# Mutating a minibinder against a DUF2716 protein

The target is a DUF2716 domain-containing protein from Actinomycetes.

Target sequence: MPSVTVDLRPIFAARSHLGFAAGANAVNSLTLLSLVRTLEPDTSLVVLDWQHQMYRFWPHRFACLPDPQWQTEVFPTGDYYIFLTEDMSTGTFGHPWEKTLCVFGEPLVSSLVPLLTSWPPTKRSNQ

Starting binder sequence: MTDEELMARLRELLDMADLNENGYDPDVPEPPDQERIMQEIFTVLAQLVLGMTEEEFRKDAARFN

Computed backbone of the complex, before any changes:
Amino acid sequence: MPSVTVDLRPIFAARSHLGFAAGANAVNSLTLLSLVRTLEPDTSLVVLDWQHQMYRFWPHRFACLPDPQWQTEVFPTGDYYIFLTEDMSTGTFGHPWEKTLCVFGEPLVSSLVPLLTSWPPTKRSNQ
Amino acid sequence: MTDEELMARLRELLDMADLNENGYDPDVPEPPDQERIMQEIFTVLAQLVLGMTEEEFRKDAARFN
């Protein structure tokens, strides 16, 4: 399946709580935006938290909540986290040790990867 | 295993795993095999998606103890 692995090390290396929180929240929010844009409105995913419960997630319903609270983030703060479509073709695989997010399946790759790679805060660009 | 065999295994494991339809509920006990089934799902997805071998992923995951 098509995939692109995004480097999260600049976010993990943030030296302030605000910088880290902004980066993690951006990954979560941009992923939600891309899921809403690319999946049919009634589509659900399964969310996998390493060794724990699996639960169903509806991106469009979640995006409509007045104060949405992530039970498992896309950003791999503490564990491997996977968001996977029911047909197993599309999703994200967050890797906490390698500090990466693997985005897989079209059209999600084409929607999300440019957003993630064009969002870095200026302080994380070491040219 | 081939990608076709891995996909078929993944489908089987997802059907076995306990699915909490509306999010985590601490009042619902996990089935006795849930941890093992979830580990296998991640191992299969690491092979399919990350290109890691089963051995590589199991070694990587051993960091969680």
């Amino acid at each position: 399946m098509p995939s692109v692995t995004v480097d999260l090390r600049p976010i993990f290396a943030a030296r302030s709580h605000l910088g880290f929180a902004a980066g993690a929240n951006a990954v979560n929010s941009l992923t939600l935006l891309s899921l809403v844009r690319t999946l049919e409105p009634d589509t659900s995913l399964v969310v996998l938290d390493w060794q724990h419960q699996m639960y169903r997630f509806w991106p469009h319903r979640f995006a409509c909540l007045p104060d949405p609270q992530w039970q498992t983030e896309v950003f791999p703060t503490g564990d491997y986290y996977i968001f996977l479509t029911e047909d197993m073709s599309t999703g994200t695989f967050g890797h906490p040790w390698e500090k990466t997010l693997c985005v897989f399946g079209e059209p999600l790759v084409s929607s999300l990867v440019p957003l993630l790679t064009s969002w870095p805060p200026t302080k994380r660009s070491n040219q | 295993m081939t990608d076709e065999e891995l996909m078929a295994r993944l489908r089987e494991l997802l059907d076995m795993a306990d699915l909490n339809e509306n999010g985590y509920d601490p009042d619902v006990p996990e089935p006795p095999d849930q941890e093992r089934i979830m580990q296998e799902i991640f191992t299969v997805l690491a092979q399919l998606v990350l290109g890691m071998t089963e051995e590589e992923f199991r070694k990587d995951a051993a960091r969680f103890n």

The structures and binding effects described here are computed predictions, not measurements.

## Trial 1: Leu10Tyr+Leu19Ala

As far as binding the target goes, Leu10Tyr+Leu19Ala is predicted to be detrimental. In the binder's first helix, Tyr10 keeps leucine's contact with target Met88 and adds Leu84. In the following loop, Ala19 gives up leucine's contacts with target Met54, Tyr55 and Arg56, and binder Asn20 loses a backbone hydrogen bond to Met54. A loosened loop is a plausible cause, though the two mutations are not separated. The starting design remains the reference.

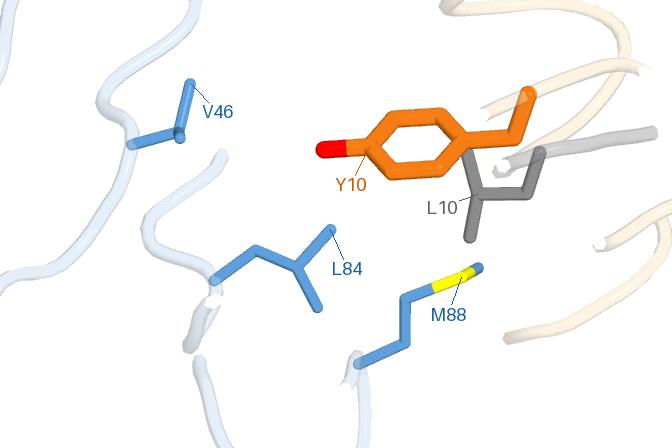
Leu10Tyr, with the old side chain in gray, the new one in orange, and target Val46, Leu84 and Met88 in blue. These views use one predicted model apiece and draw its polar contacts as dashes; the text follows the consensus of the predictions, so the two can differ.

## Trial 2: Val49Asn

For Val49Asn, predicted binding to the target is much lower. Valine, in the binder's second helix, rests against target Phe93, Cys102 and Phe104, while asparagine makes no lasting contact. This nonpolar strand surface probably offers an amide nothing to replace its hydrogen bonds with water. Val49 stays.

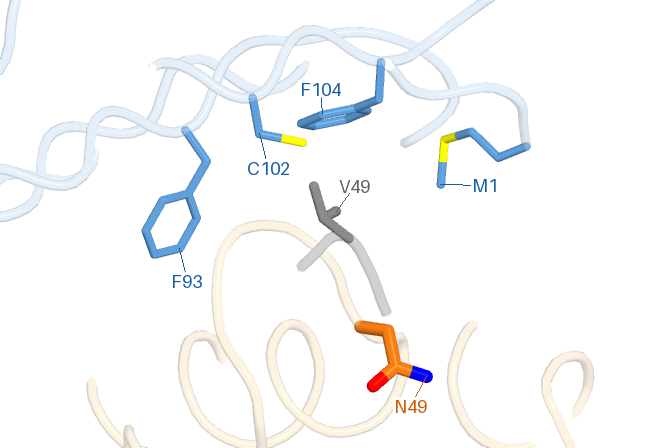
Val49Asn beside target Met1, Phe93, Cys102 and Phe104.

## Trial 3: Met38Gly

With Met38Gly, the binder is expected to bind the target more strongly. Methionine in the second helix lies against target Leu48, His52 and Met54, whereas glycine only grazes Leu48 and Met54. Other contacts shift: binder Leu10 and Leu14 reach target Leu84, Leu14 trades target Met54 for Val46, and binder Leu45 leaves Leu84. Removing a bulky side chain may let the first helix settle more closely onto the target's strands. This design becomes the reference.

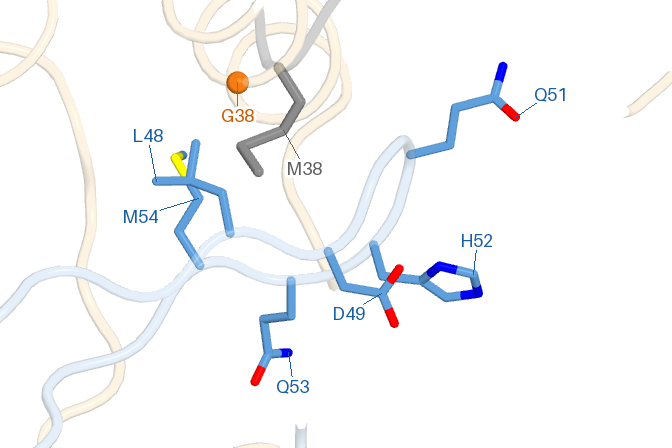
Met38Gly with target Leu48, His52, Met54 and their neighbors.

## Trial 4: Met7Tyr

In terms of predicted binding, Met7Tyr is neutral. In the reference, this first-helix methionine touches target Met1 and Met88, and tyrosine retains only Met1. The loss may matter little because other binder residues also cover Met88. The reference keeps Met7.

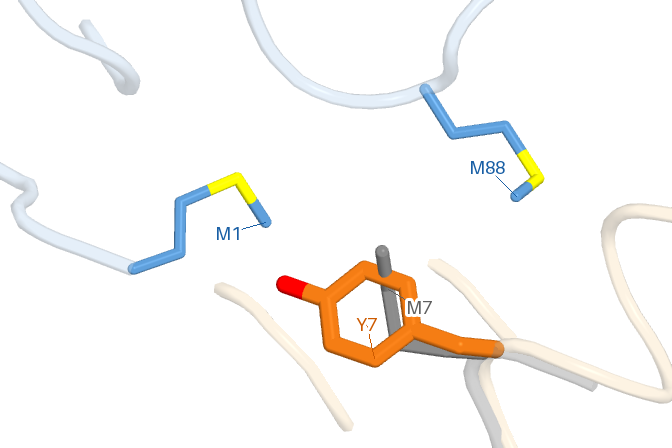
Met7Tyr near target Met1 and Met88.

## Trial 5: Phe42Asp+Asp60Gln

For Phe42Asp+Asp60Gln, computed binding is far lower. In the reference, Phe42 of the second helix sits among target Leu48, Trp50, Tyr80, Tyr81, Ile82 and Phe93, while Asp60 of the third helix hydrogen bonds to target Tyr80 and His95.

The variant cannot be placed reliably on the target, so its contacts are unknown. Burying a charge in a hydrophobic pocket is likely to be costly, but disturbing the Asp60 hydrogen bonds could contribute too. Neither mutation is kept.

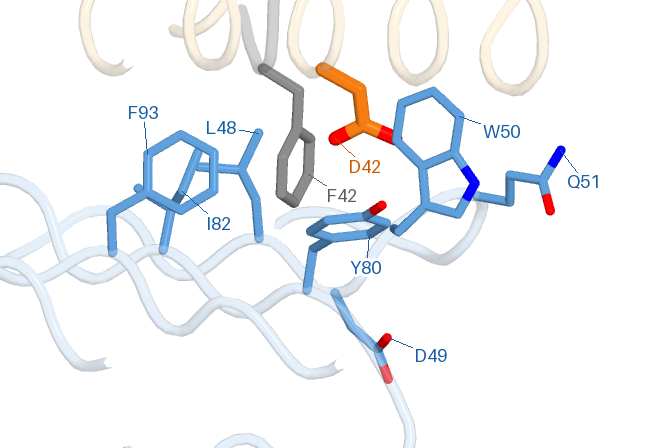
Phe42Asp, with the variant laid onto the earlier design's pose, among target residues including Leu48, Trp50, Tyr80 and Phe93.

## Trial 6: Glu35Leu+Gln39Glu

If the binder carries Glu35Leu+Gln39Glu, it is predicted to bind more strongly. Both positions lie in the second helix. Glu35 only brushes target Gln51, while leucine settles against Gln51 and His52. Glu39 preserves glutamine's contact with target Trp50 and adds packing and a hydrogen bond to Gln51.

Better coverage of this target loop seems to outweigh a lost contact between binder Phe64 and target Tyr80, although neither mutation can be credited alone. Both enter the reference.

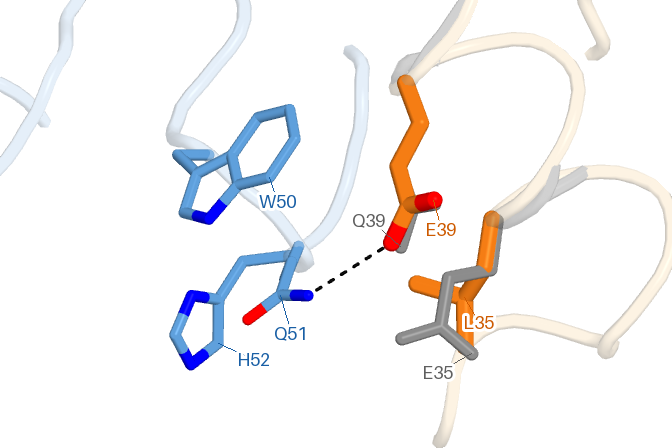
Glu35Leu+Gln39Glu alongside target Trp50, Gln51 and His52.

## Trial 7: Leu45Val

As far as modelled binding goes, Leu45Val makes little difference. Either side chain at this second-helix position reaches target Ile82, Phe93 and Phe104, which suggests that a smaller hydrophobic residue covers the patch adequately. The reference retains leucine.

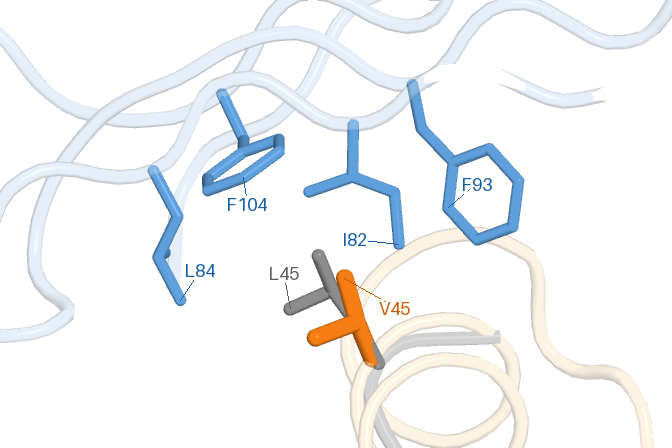
Leu45Val with target Ile82, Leu84, Phe93 and Phe104.

## Trial 8: Glu30Ile

For Glu30Ile, predicted binding is higher. Glutamate in the binder's loop contacts target Gln53, and isoleucine extends that contact to His52. Nearby, binder Tyr24 gains packing and a hydrogen bond with target Asp49. In exchange, binder Glu21 stops leaning on target Arg56, and binder Asp25 loses a backbone hydrogen bond to Gln53.

A branched nonpolar side chain may suit this spot because even a polar residue like histidine offers a flat face to lie against. Ile30 joins the reference.

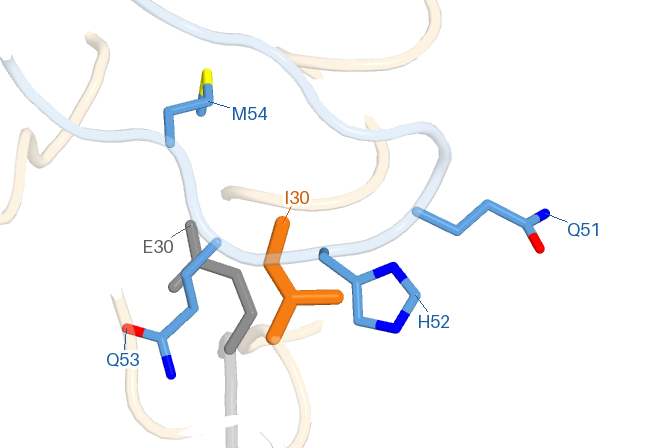
Glu30Ile next to target Gln51, His52, Gln53 and Met54.

## Trial 9: Arg11Lys

With Arg11Lys, the binder is expected to bind about as strongly. Arginine in the first helix touches target Met88 and hydrogen bonds to the backbone of Glu86. Lysine keeps only the Met88 contact, so that hydrogen bond appears dispensable. The reference is unchanged.

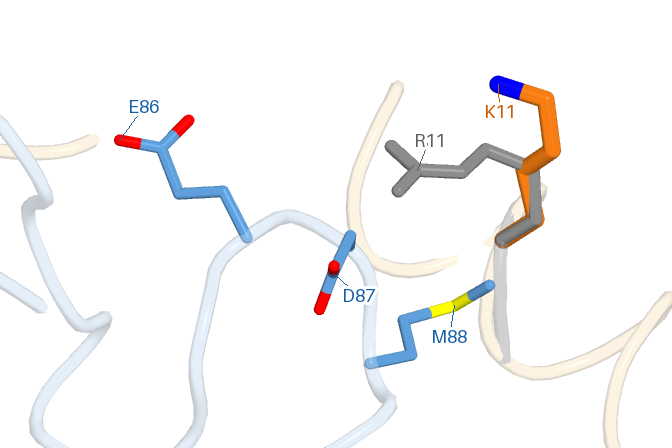
Arg11Lys beside target Glu86, Asp87 and Met88.

## Trial 10: Asp18Asn

Where binding is concerned, Asp18Asn is predicted to be neutral. The loop aspartate has only a glancing contact with target Met54, and the asparagine variant makes a backbone hydrogen bond to target Gln53. The new bond brings no evident benefit, perhaps because it merely replaces one with water. Asp18 stays.

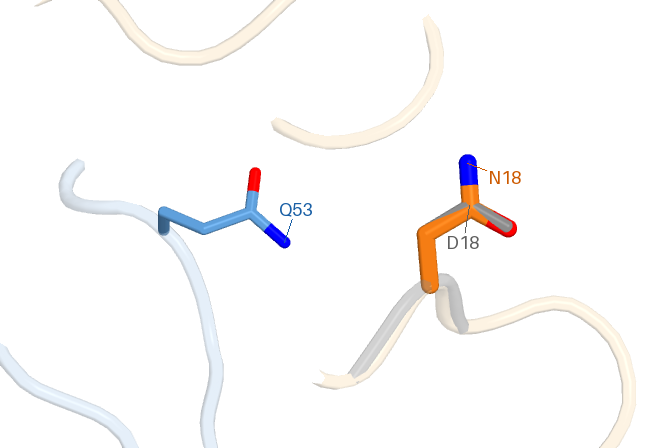
Asp18Asn near target Gln53.

## Trial 11: Leu19Val+Phe42Tyr

For Leu19Val+Phe42Tyr, computed binding holds steady. Val19 maintains leucine's contacts with target Val46, Met54 and Arg56 and adds Tyr55. Tyr42 fills much the same pocket as phenylalanine and hydrogen bonds to the target backbone at Leu48, Trp50 and Tyr80.

Those bonds may only repay the cost of burying a hydroxyl, or the two mutations may offset each other. Neither is carried forward.

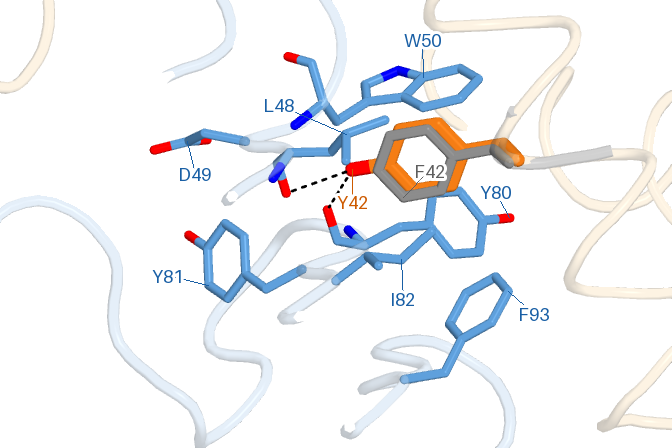
Phe42Tyr among target residues including Leu48, Trp50, Tyr80, Ile82 and Phe93.

## Trial 12: Gly23Gln

If the binder takes Gly23Gln, it is predicted to bind about as well. The loop glycine skims target Tyr55, Arg56 and Gln71, and glutamine likewise only skims Tyr55 and Gln71. The longer side chain apparently finds little to grip, and the reference keeps glycine.

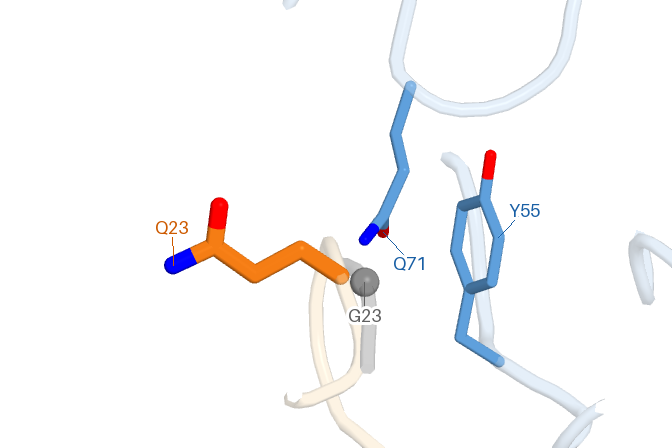
Gly23Gln with target Tyr55 and Gln71.

## Trial 13: Pro29Gly+Leu50Ser

As far as predicted binding goes, Pro29Gly+Leu50Ser is detrimental. Leu50 in the second helix covers target Phe93 and Cys102, and Pro29 in the loop lightly touches target Gln53. Neither replacement holds a consistent contact. Binder Val49 also loses target Phe93, and binder Tyr24 loses target Asp49.

Serine may leave the hydrophobic patch exposed, glycine may make the loop too flexible, or both. The pair is dropped.

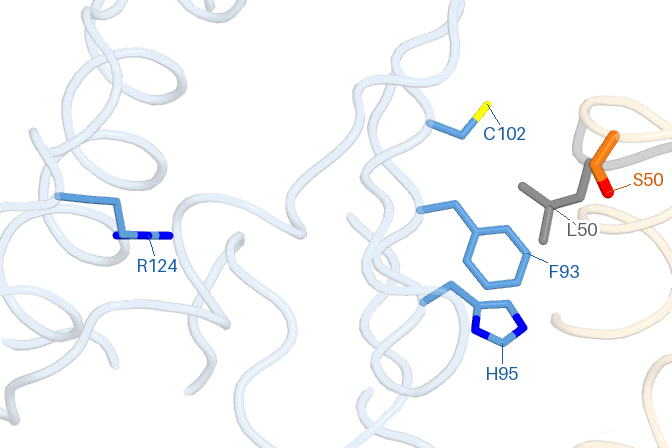
Leu50Ser near target Phe93, His95, Cys102 and Arg124.

## Trial 14: Ala61Gly

For Ala61Gly, modelled binding is essentially unchanged. Alanine in the third helix nestles against target Trp50 and Tyr80. Glycine loses that packing but preserves the backbone hydrogen bond to Tyr80, suggesting that the methyl group adds little. Ala61 remains in the reference.

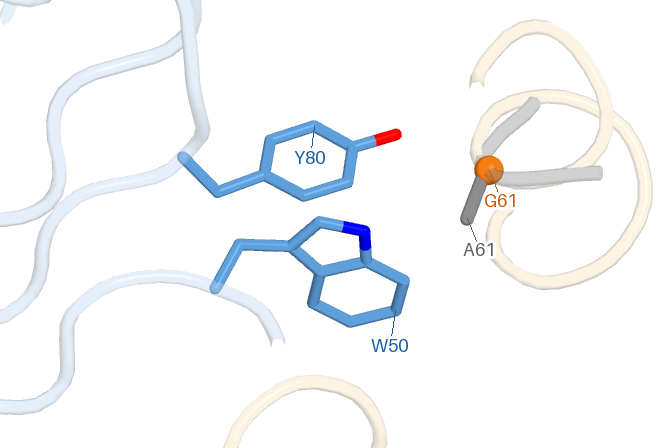
Ala61Gly beside target Trp50 and Tyr80.

## Trial 15: Asn22Ser

With Asn22Ser, the binder is expected to bind about as strongly. The loop asparagine forms a backbone-to-backbone hydrogen bond with target Arg56 and touches Trp58, whereas serine makes only faint contact with Tyr55 and Arg56. The contacts do not explain why this loss is tolerated. The reference stays as it is.

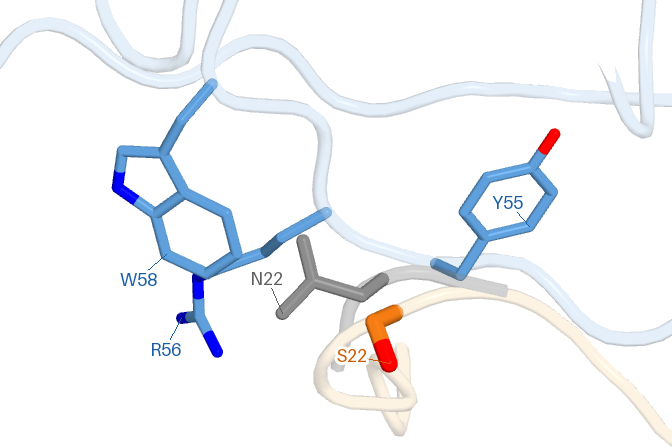
Asn22Ser with target Tyr55, Arg56 and Trp58.

## Trial 16: Asp18Met+Ile30Gln

In terms of binding, Asp18Met+Ile30Gln is predicted to be detrimental. In the binder's loop, Met18 hardly reaches target Met54, much like aspartate. Gln30 keeps target Gln53 but loses isoleucine's contact with His52, and binder Tyr24 no longer rests against target Asp49.

Both glutamate and glutamine at position 30 miss His52, which fits a preference for a nonpolar residue there, although an effect of Met18 cannot be excluded. Neither mutation is kept.

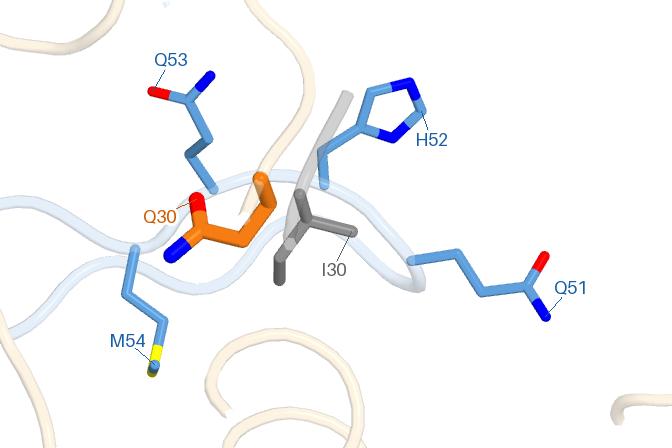
Ile30Gln next to target Gln51, His52, Gln53 and Met54.

## The final design: Glu30Ile+Glu35Leu+Met38Gly+Gln39Glu

The best design overall carries Glu30Ile+Glu35Leu+Met38Gly+Gln39Glu. It is predicted to bind far better than the starting binder, and its interface is modelled with confidence.

Final binder sequence: MTDEELMARLRELLDMADLNENGYDPDVPIPPDQLRIGEEIFTVLAQLVLGMTEEEFRKDAARFN

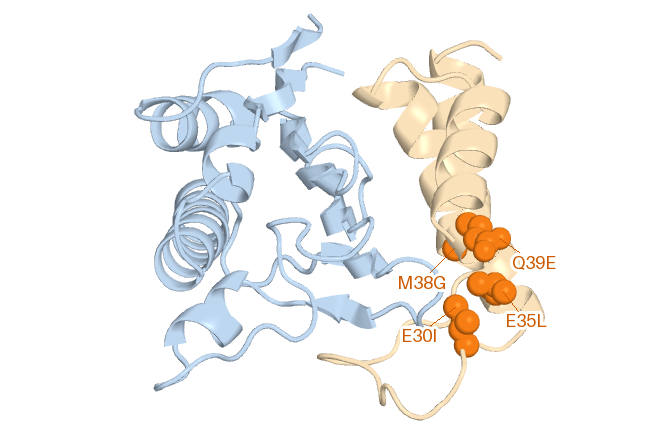
The whole final complex, with the target in pale blue, the binder in pale orange and the side chains that differ from the start as orange spheres.

## What this target wants from a binder

The predictions favor a hydrophobic face on the binder's second helix. Position 42 suits an aromatic ring in the pocket around target Leu48, Trp50, Tyr80 and Ile82, while positions 45, 49 and 50 suit aliphatic side chains over target Phe93, Cys102 and Phe104. Small polar or charged residues are best avoided at 42, 49 and 50, though only Val49Asn shows this in isolation.

The predicted gains cluster around the target loop from Trp50 to Met54. There, the favored binder has glycine in place of methionine at 38, isoleucine at 30, and Leu35 paired with Glu39.

Around this core, the modelled interface uses binder Leu10 and Leu14 against target Leu84 and Met88, and the binder's loop backbone against target Met54 and Arg56. Leucine or valine at 19 appears preferable to alanine. In the third helix, Phe57 covers target Trp50 and Tyr80, and Asp60 hydrogen bonds to Tyr80 and His95, although neither role is tested alone. The single mutations at binder positions 7, 11, 18, 22, 23, 45 and 61 change predicted binding little, and an extra hydrogen bond is no guarantee of a gain.